Biochemist: A phenylalanine near the C terminus stands out at this site on a CcdB family protein. We begin with two sequences.

Target: MPQYDVYANSDLRTRNLIPYLIDLQADFMDDLETRLVAPLVPSGRRETPLPRLHPVVEIEGKRHHIVMQEMAAVPRQALSGRPVANLSDRSYEITAAIDFLVTGI

Starting minibinder: SLRERILERARELKEEGYLYAADPEDFDPDFDNEEAIEVRPFRYRDENGDLQLAATVYFYDYDPETGEQLDLLGMIMLPLPLN

Here is the predicted structure of the unmutated complex.
Amino acid sequence: MPQYDVYANSDLRTRNLIPYLIDLQADFMDDLETRLVAPLVPSGRRETPLPRLHPVVEIEGKRHHIVMQEMAAVPRQALSGRPVANLSDRSYEITAAIDFLVTGI
Amino acid sequence: SLRERILERARELKEEGYLYAADPEDFDPDFDNEEAIEVRPFRYRDENGDLQLAATVYFYDYDPETGEQLDLLGMIMLPLPLN
């Protein structure tokens, strides 16, 4: 499972607000039973008040925020089906948000 | 309380248009319905090394017959000044 693959959220209870999840797990950890993900939320009319934590990306023609502080481990099976995108071309910005969350730098 | 401060600020940000929802025009969260609101505060250090407070506020559909939070309907993300 490539890092930065974006999947449609399969959870019916949350997918109306959180249509996508991004896989943040490094490729060498592909044997784990879980994946570290962050939610993608459609952008509202205004920019996030926390822009360093919430990179803006375009998924299927619409702007979304990656809500990095809400990252969580999910079972591998929650990331089923084909990914809809891969954001490796935004890896610097995504990694900077993770570093900011984890280290404060 | 910290929860009350967070919800007060979230109310202001909702009025400023910061509510994330599938259909923001059809969703008006009831801030008095405590069973339907989850508040997740967190801290981070800014670029100056100073601790900052922030929060994510989630709004759920709530089933009063089961007492269960159901679908996630909306969200507000906010910074809070310390002091």
């Amino acid at each position: 499972m490539p890092q930065y693959d974006v999947y449609a959220n399969s959870d019916l209870r949350t997918r109306n607000l959180i249509p996508y999840l991004i896989d943040l797990q490094a490729d060498f950890m592909d044997d784990l039973e879980t994946r570290l993900v962050a939610p993608l939320v459609p952008s509202g009319r205004r920019e996030t008040p926390l822009p360093r934590l919430h990179p803006v990306v375009e998924i299927e023609g619409k702007r979304h925020h990656i809500v990095m502080q809400e990252m969580a481990a999910v079972p591998r099976q929650a990331l089923s089906g084909r990914p809809v995108a891969n954001l490796s071309d935004r890896s610097y910005e995504i990694t900077a948000a993770i570093d900011f969350l984890v280290t404060g730098i | 309380s910290l929860r009350e401060r967070i919800l007060e600020r979230a109310r202001e940000l909702k009025e400023e248009g910061y509510l994330y929802a599938a259909d923001p025009e059809d969703f008006d969260p009831d801030f008095d319905n405590e069973e339907a609101i989850e508040v997740r505060p967190f801290r981070y250090r800014d670029e100056n090394g100073d601790l900052q407070l922030a929060a994510t506020v989630y709004f759920y559909d709530y089933d009063p017959e089961t007492g269960e939070q159901l679908d996630l309907l909306g969200m507000i993300m906010l910074p809070l000044p310390l002091n």

Structural biologist: Every structure and binding outcome here is predicted, and none is measured.

Biochemist: How does the first trial, M77D in the binder's fourth strand, affect binding?

Structural biologist: Predicted binding is essentially unaltered. Neither version settles into a reliable pose, so there are no contacts to compare. The starting sequence remains the working design.

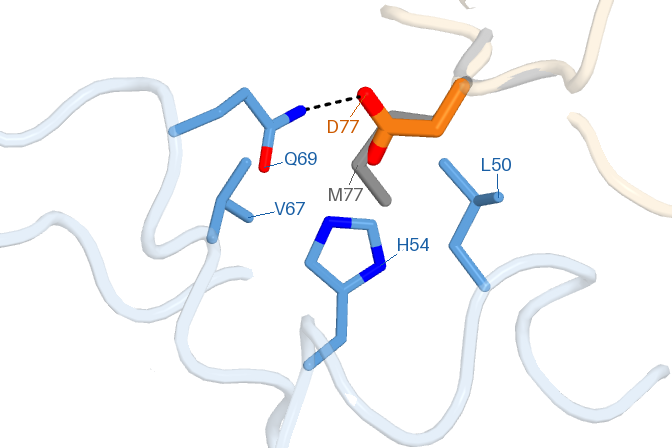
M77D near target L50, H54, V67 and Q69, with the old side chain gray, the new one orange and target residues blue. Dashes in these pictures mark polar contacts in a single prediction; the discussion ignores those that don't recur across predictions.

Biochemist: What affinity change is expected for R43E, in the first strand?

Structural biologist: A large predicted increase, and the complex now has a credible pose. Binder E43 has no stable contact with the target, so contacts don't explain the gain, though the charge reversal may help indirectly. We carry it forward.

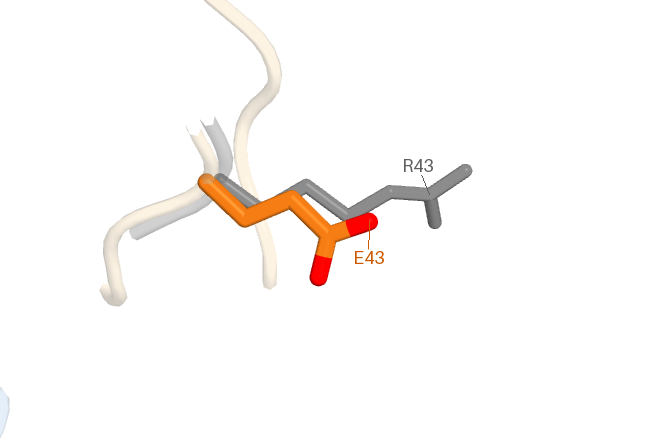
R43E, with no target residue near enough to show.

Biochemist: With that in place, try M77D again. Does binding drop?

Structural biologist: No, it climbs in the model. The methionine lay against target H54 and V67. Aspartate keeps the H54 contact and hydrogen-bonds to target Q69, suggesting that this spot rewards a polar partner. Binder E47 also gains contact with target R52 and F100, and binder M75 with target L17. M77D joins the working design.

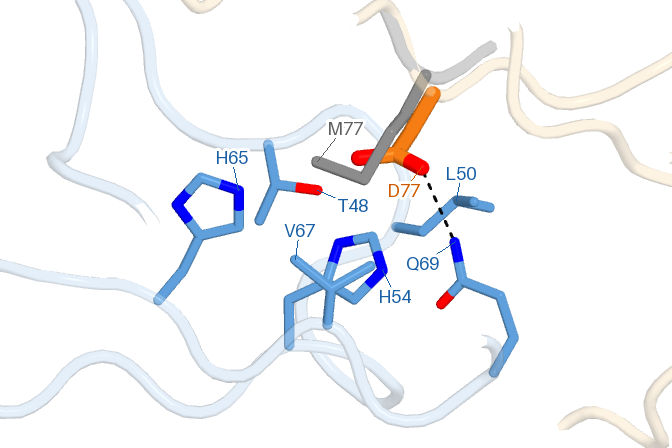
M77D among target L50, H54, V67 and Q69.

Biochemist: Does Y44K/L72M/G74Q strengthen or weaken the complex?

Structural biologist: It weakens it greatly in the prediction, leaving no reliable pose, and we drop it. Binder Y44, in the first strand, lay against target L50, L53, F100 and L101, a greasy patch that probably suits lysine poorly. Binder L72, in a loop, met target T14, L17 and I18 and made a backbone hydrogen bond with R13, while binder G74 only grazed L17. No single replacement can be blamed.

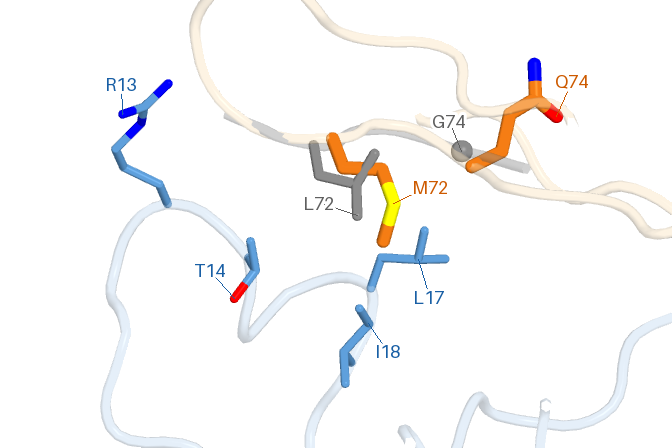
L72M and G74Q, laid onto the earlier pose, beside target R13, T14, L17 and I18.

Biochemist: Does Y20D, in a binder loop, compromise binding relative to the working design?

Structural biologist: Yes, the model says it does. The tyrosine rested on target V41 and H65, whereas aspartate only brushes target G44 and R45. Binder D77 gains a hydrogen bond to target H54, but binder R40, F42 and Y44 lose contact with target E70, L101 and L53, respectively. The binder seems to shift, and tyrosine stays.

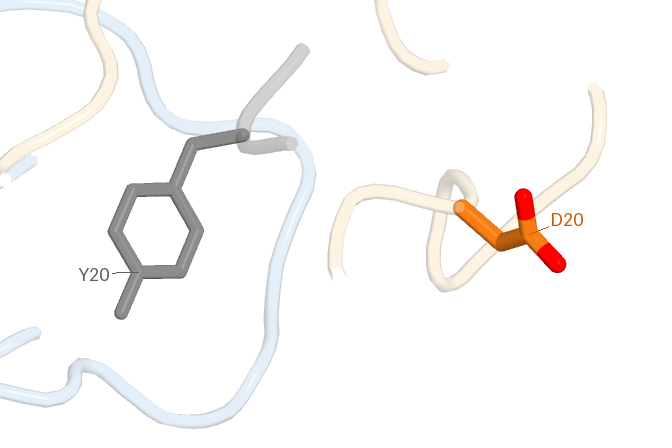
Y20D, with the old binder laid onto the new pose and no target residue near enough to show.

Biochemist: What is the effect of L78V, in the fourth strand?

Structural biologist: Predicted binding improves, so we keep it. Leucine skimmed target P49 and L50. Valine makes no lasting contact, but its binder neighbour D77 now reaches P49. Perhaps the smaller side chain, well suited to a strand, lets this segment sit better.

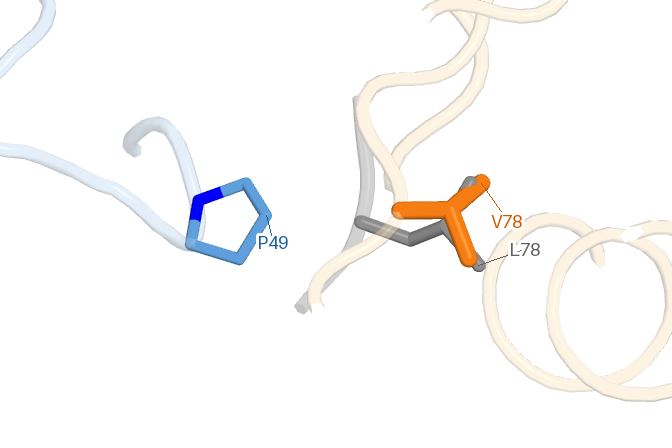
L78V beside target P49.

Biochemist: What happens to affinity with E16A, in the first helix?

Structural biologist: No change to speak of is expected. Binder residue 16 hydrogen-bonds to target R46 through its backbone, which alanine does equally well. The working design keeps glutamate.

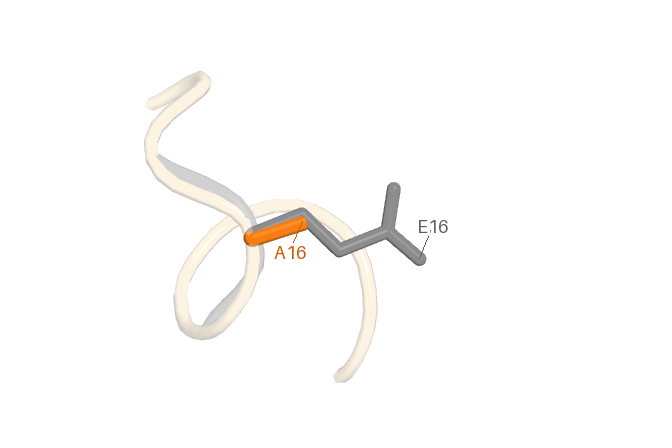
E16A, with no target residue near enough to show.

Biochemist: Judge E47D/L72I/D77E. Does binding fall?

Structural biologist: Yes, predicted binding falls steeply, with no dependable pose, so we discard it. Binder E47, in a loop, formed a salt bridge with target R52 and touched F100. Binder L72 held the target's R13 to I18 stretch, and binder D77 met target P49, H54 and Q69. Each replacement preserves chemistry but alters reach or branching, so exact fit probably matters at one or more of these positions.

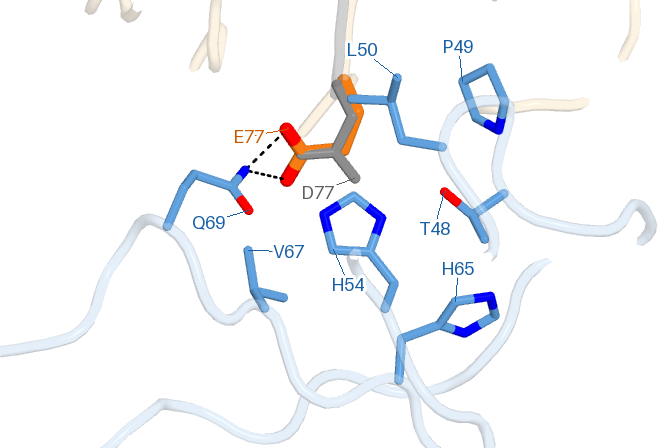
D77E among target P49, L50, H54, V67 and Q69.

Biochemist: Is the complex stronger or weaker with A22V, in a binder loop?

Structural biologist: Weaker, as modelled. Alanine touches target N16, and valine touches both N16 and L17. The added contact brings no benefit, and the contacts don't explain the loss. Alanine stays.

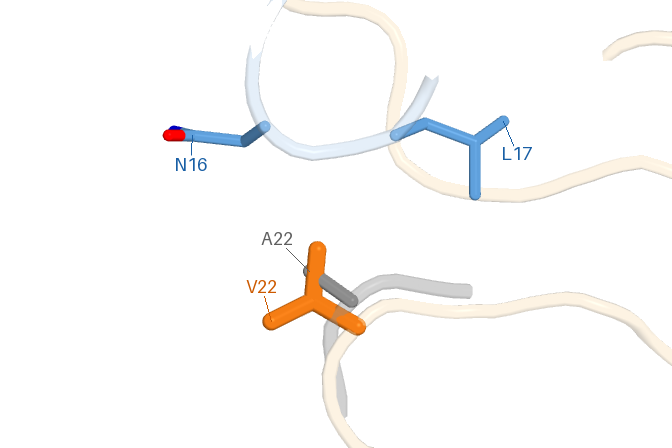
A22V beside target N16 and L17.

Biochemist: Does D77F cost anything against the working design?

Structural biologist: Yes, it badly compromises predicted binding. Phenylalanine lies on target H54 and V67, as methionine did, giving up the P49 contact and the Q69 hydrogen bond. Despite some new packing elsewhere, binder Y20 loses its hydrogen bond to the target T48 backbone, and binder R45 its backbone bond with target F100. I infer that a short polar group fits here better than hydrophobic bulk. We keep aspartate.

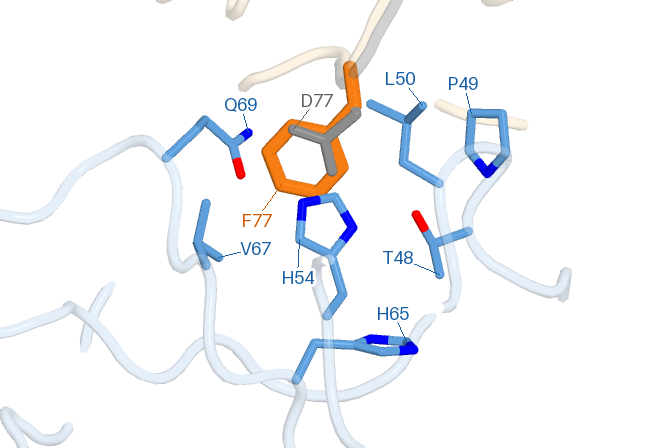
D77F among target P49, H54, V67 and Q69.

Biochemist: How would you characterise E43M?

Structural biologist: Binding suffers in the prediction, so glutamate stays. Either side chain just grazes target L101, although with methionine, binder Y20 loses its bond to target T48. Glutamate outperforms both arginine and methionine, which hints that negative charge helps here without a direct partner.

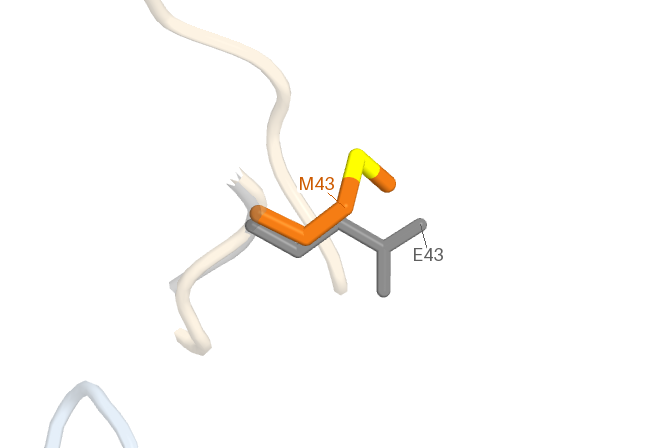
E43M, with no target residue near enough to show.

Biochemist: What affinity change should we expect from E4D/Y20D?

Structural biologist: A predicted increase, and both are carried forward. Binder residue 4, in the first helix, has no persistent target contact either way. Binder D20 keeps the tyrosine's contacts with target V41 and H65, and trades a hydrogen bond to the T48 backbone for bonds to H65 and the G44 backbone. Binder G17 gains a backbone bond with target R46 as binder E16 loses one. Y20D fared worse by itself, before L78V, so context seems to matter and neither replacement earns sole credit.

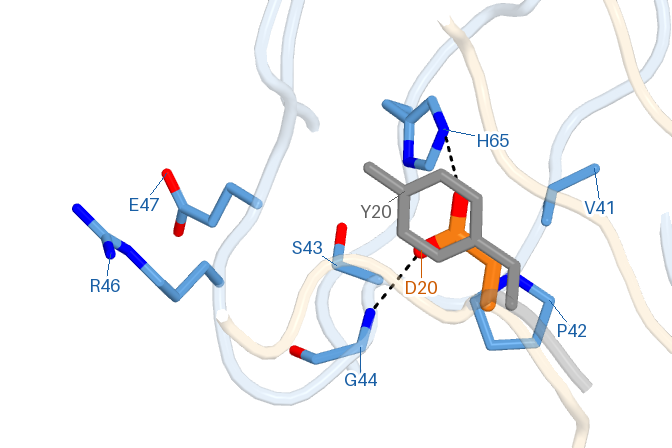
Y20D near target V41, G44, R46 and H65.

Biochemist: Does binding drop with Y58L, in the second strand?

Structural biologist: No, it holds steady in the model. Tyrosine touched target L17 and hydrogen-bonded to E70. Leucine does neither, while binder E16 regains its bond to target R46. The tyrosine looks dispensable, but the working design is unchanged.

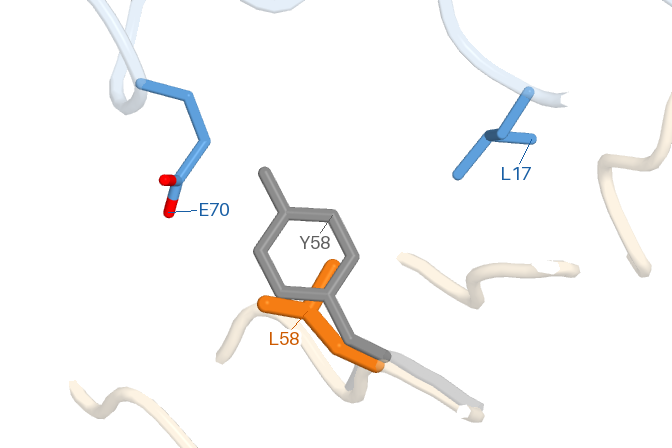
Y58L near target L17 and E70.

Biochemist: Does D20S/A22V strengthen or weaken the complex?

Structural biologist: It is predicted to do neither, and isn't adopted. Binder S20 still touches target V41 and bonds to the P42 backbone instead of G44 and H65. Binder V22 rests on target N16, which alanine now only skims, and binder E15 gains a backbone bond to target R45. These gains and losses may cancel.

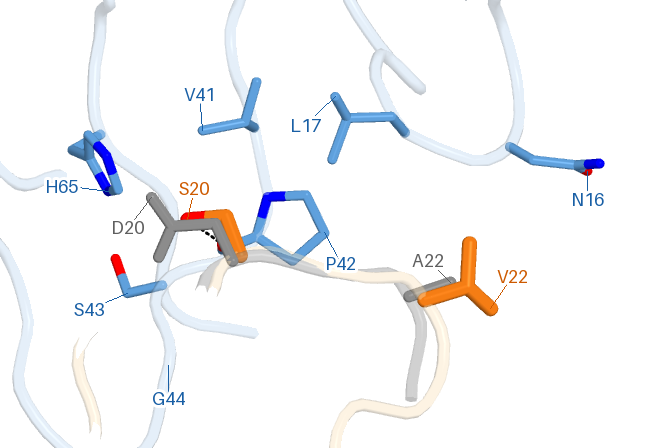
D20S and A22V near target N16, V41, P42, G44 and H65.

Biochemist: Does L19F/Y58L/Q69R compromise binding?

Structural biologist: No, it's a predicted improvement, and all three enter the working design. In the binder, loop residue F19 loses leucine's faint contact with target G44, L58 just brushes target E70, and R69, in the third strand, keeps glutamine's backbone bond to target R13. Binder A22 settles against target N16 and L17, and the backbone bond to target R46 passes from binder G17 to E16, while binder D20 loses its bond to target G44. Y58L alone was neutral, and these contacts don't reveal which replacement helps.

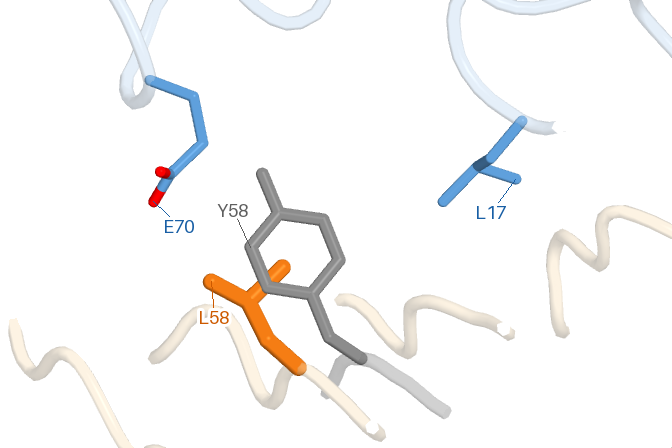
Y58L near target L17 and E70.

Biochemist: What does D46G/M75Y do to binding?

Structural biologist: Predicted binding suffers greatly, and no reliable pose remains. Binder D46, in the first strand, only skimmed target F100, while binder M75, in the fourth, nestled against target L17 and V67. Glycine might loosen the strand, or tyrosine might crowd that patch; we can't separate the two. Neither is kept.

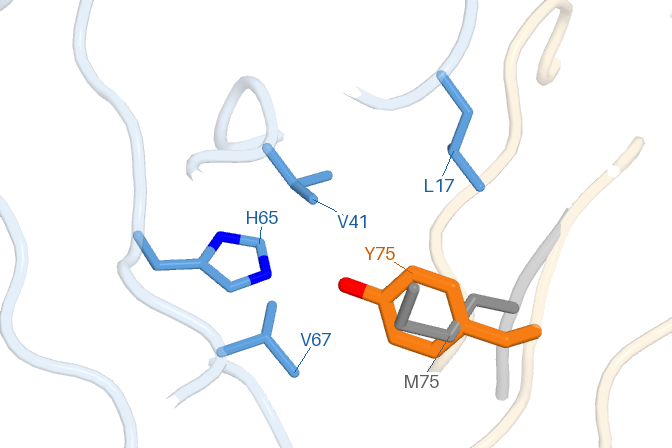
M75Y, laid onto the earlier pose, near target L17, V41, H65 and V67.

Biochemist: Which design is best overall?

Structural biologist: The one carrying E4D/L19F/Y20D/R43E/Y58L/Q69R/M77D/L78V. It has a confidently modelled interface and far better predicted binding than the start.

Final sequence: SLRDRILERARELKEEGYFDAADPEDFDPDFDNEEAIEVRPFEYRDENGDLQLAATVLFYDYDPETGERLDLLGMIDVPLPLN

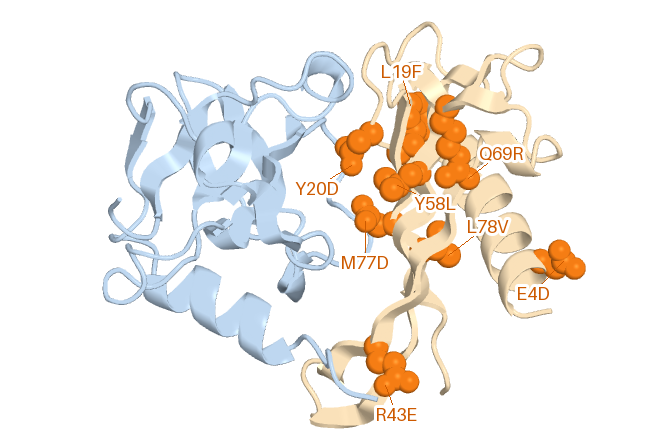
The final complex, with the target pale blue, the binder pale orange and side chains that differ from the start as orange spheres.

Biochemist: So what does this target want from a binder?

Structural biologist: The predictions favor hydrophobic side chains on its greasy patches: binder F42 and Y44 across target L50, L53 and L101, binder L72 and M75 across target T14, L17 and V67, and binder Y18 and P79 at target P49. Salt bridges join binder R40, E47 and E68 to target E70, R52 and R13, respectively. Binder T56 hydrogen-bonds to target Q69 and E70, and the backbones of binder residues 16, 45, 69 and 72 bond to target R46, F100 and R13, though several of these positions are untested.

The clearest predicted preferences are binder D77, short and polar beside target H54 and Q69, and binder E43 and V78, which seem to help indirectly. Binder positions 20 and 22 depend on context. The predictions argue against large hydrophobic residues at binder 77, arginine or methionine at 43, and the combined replacements tried around 44, 47, 72 and 75, even those that look conservative.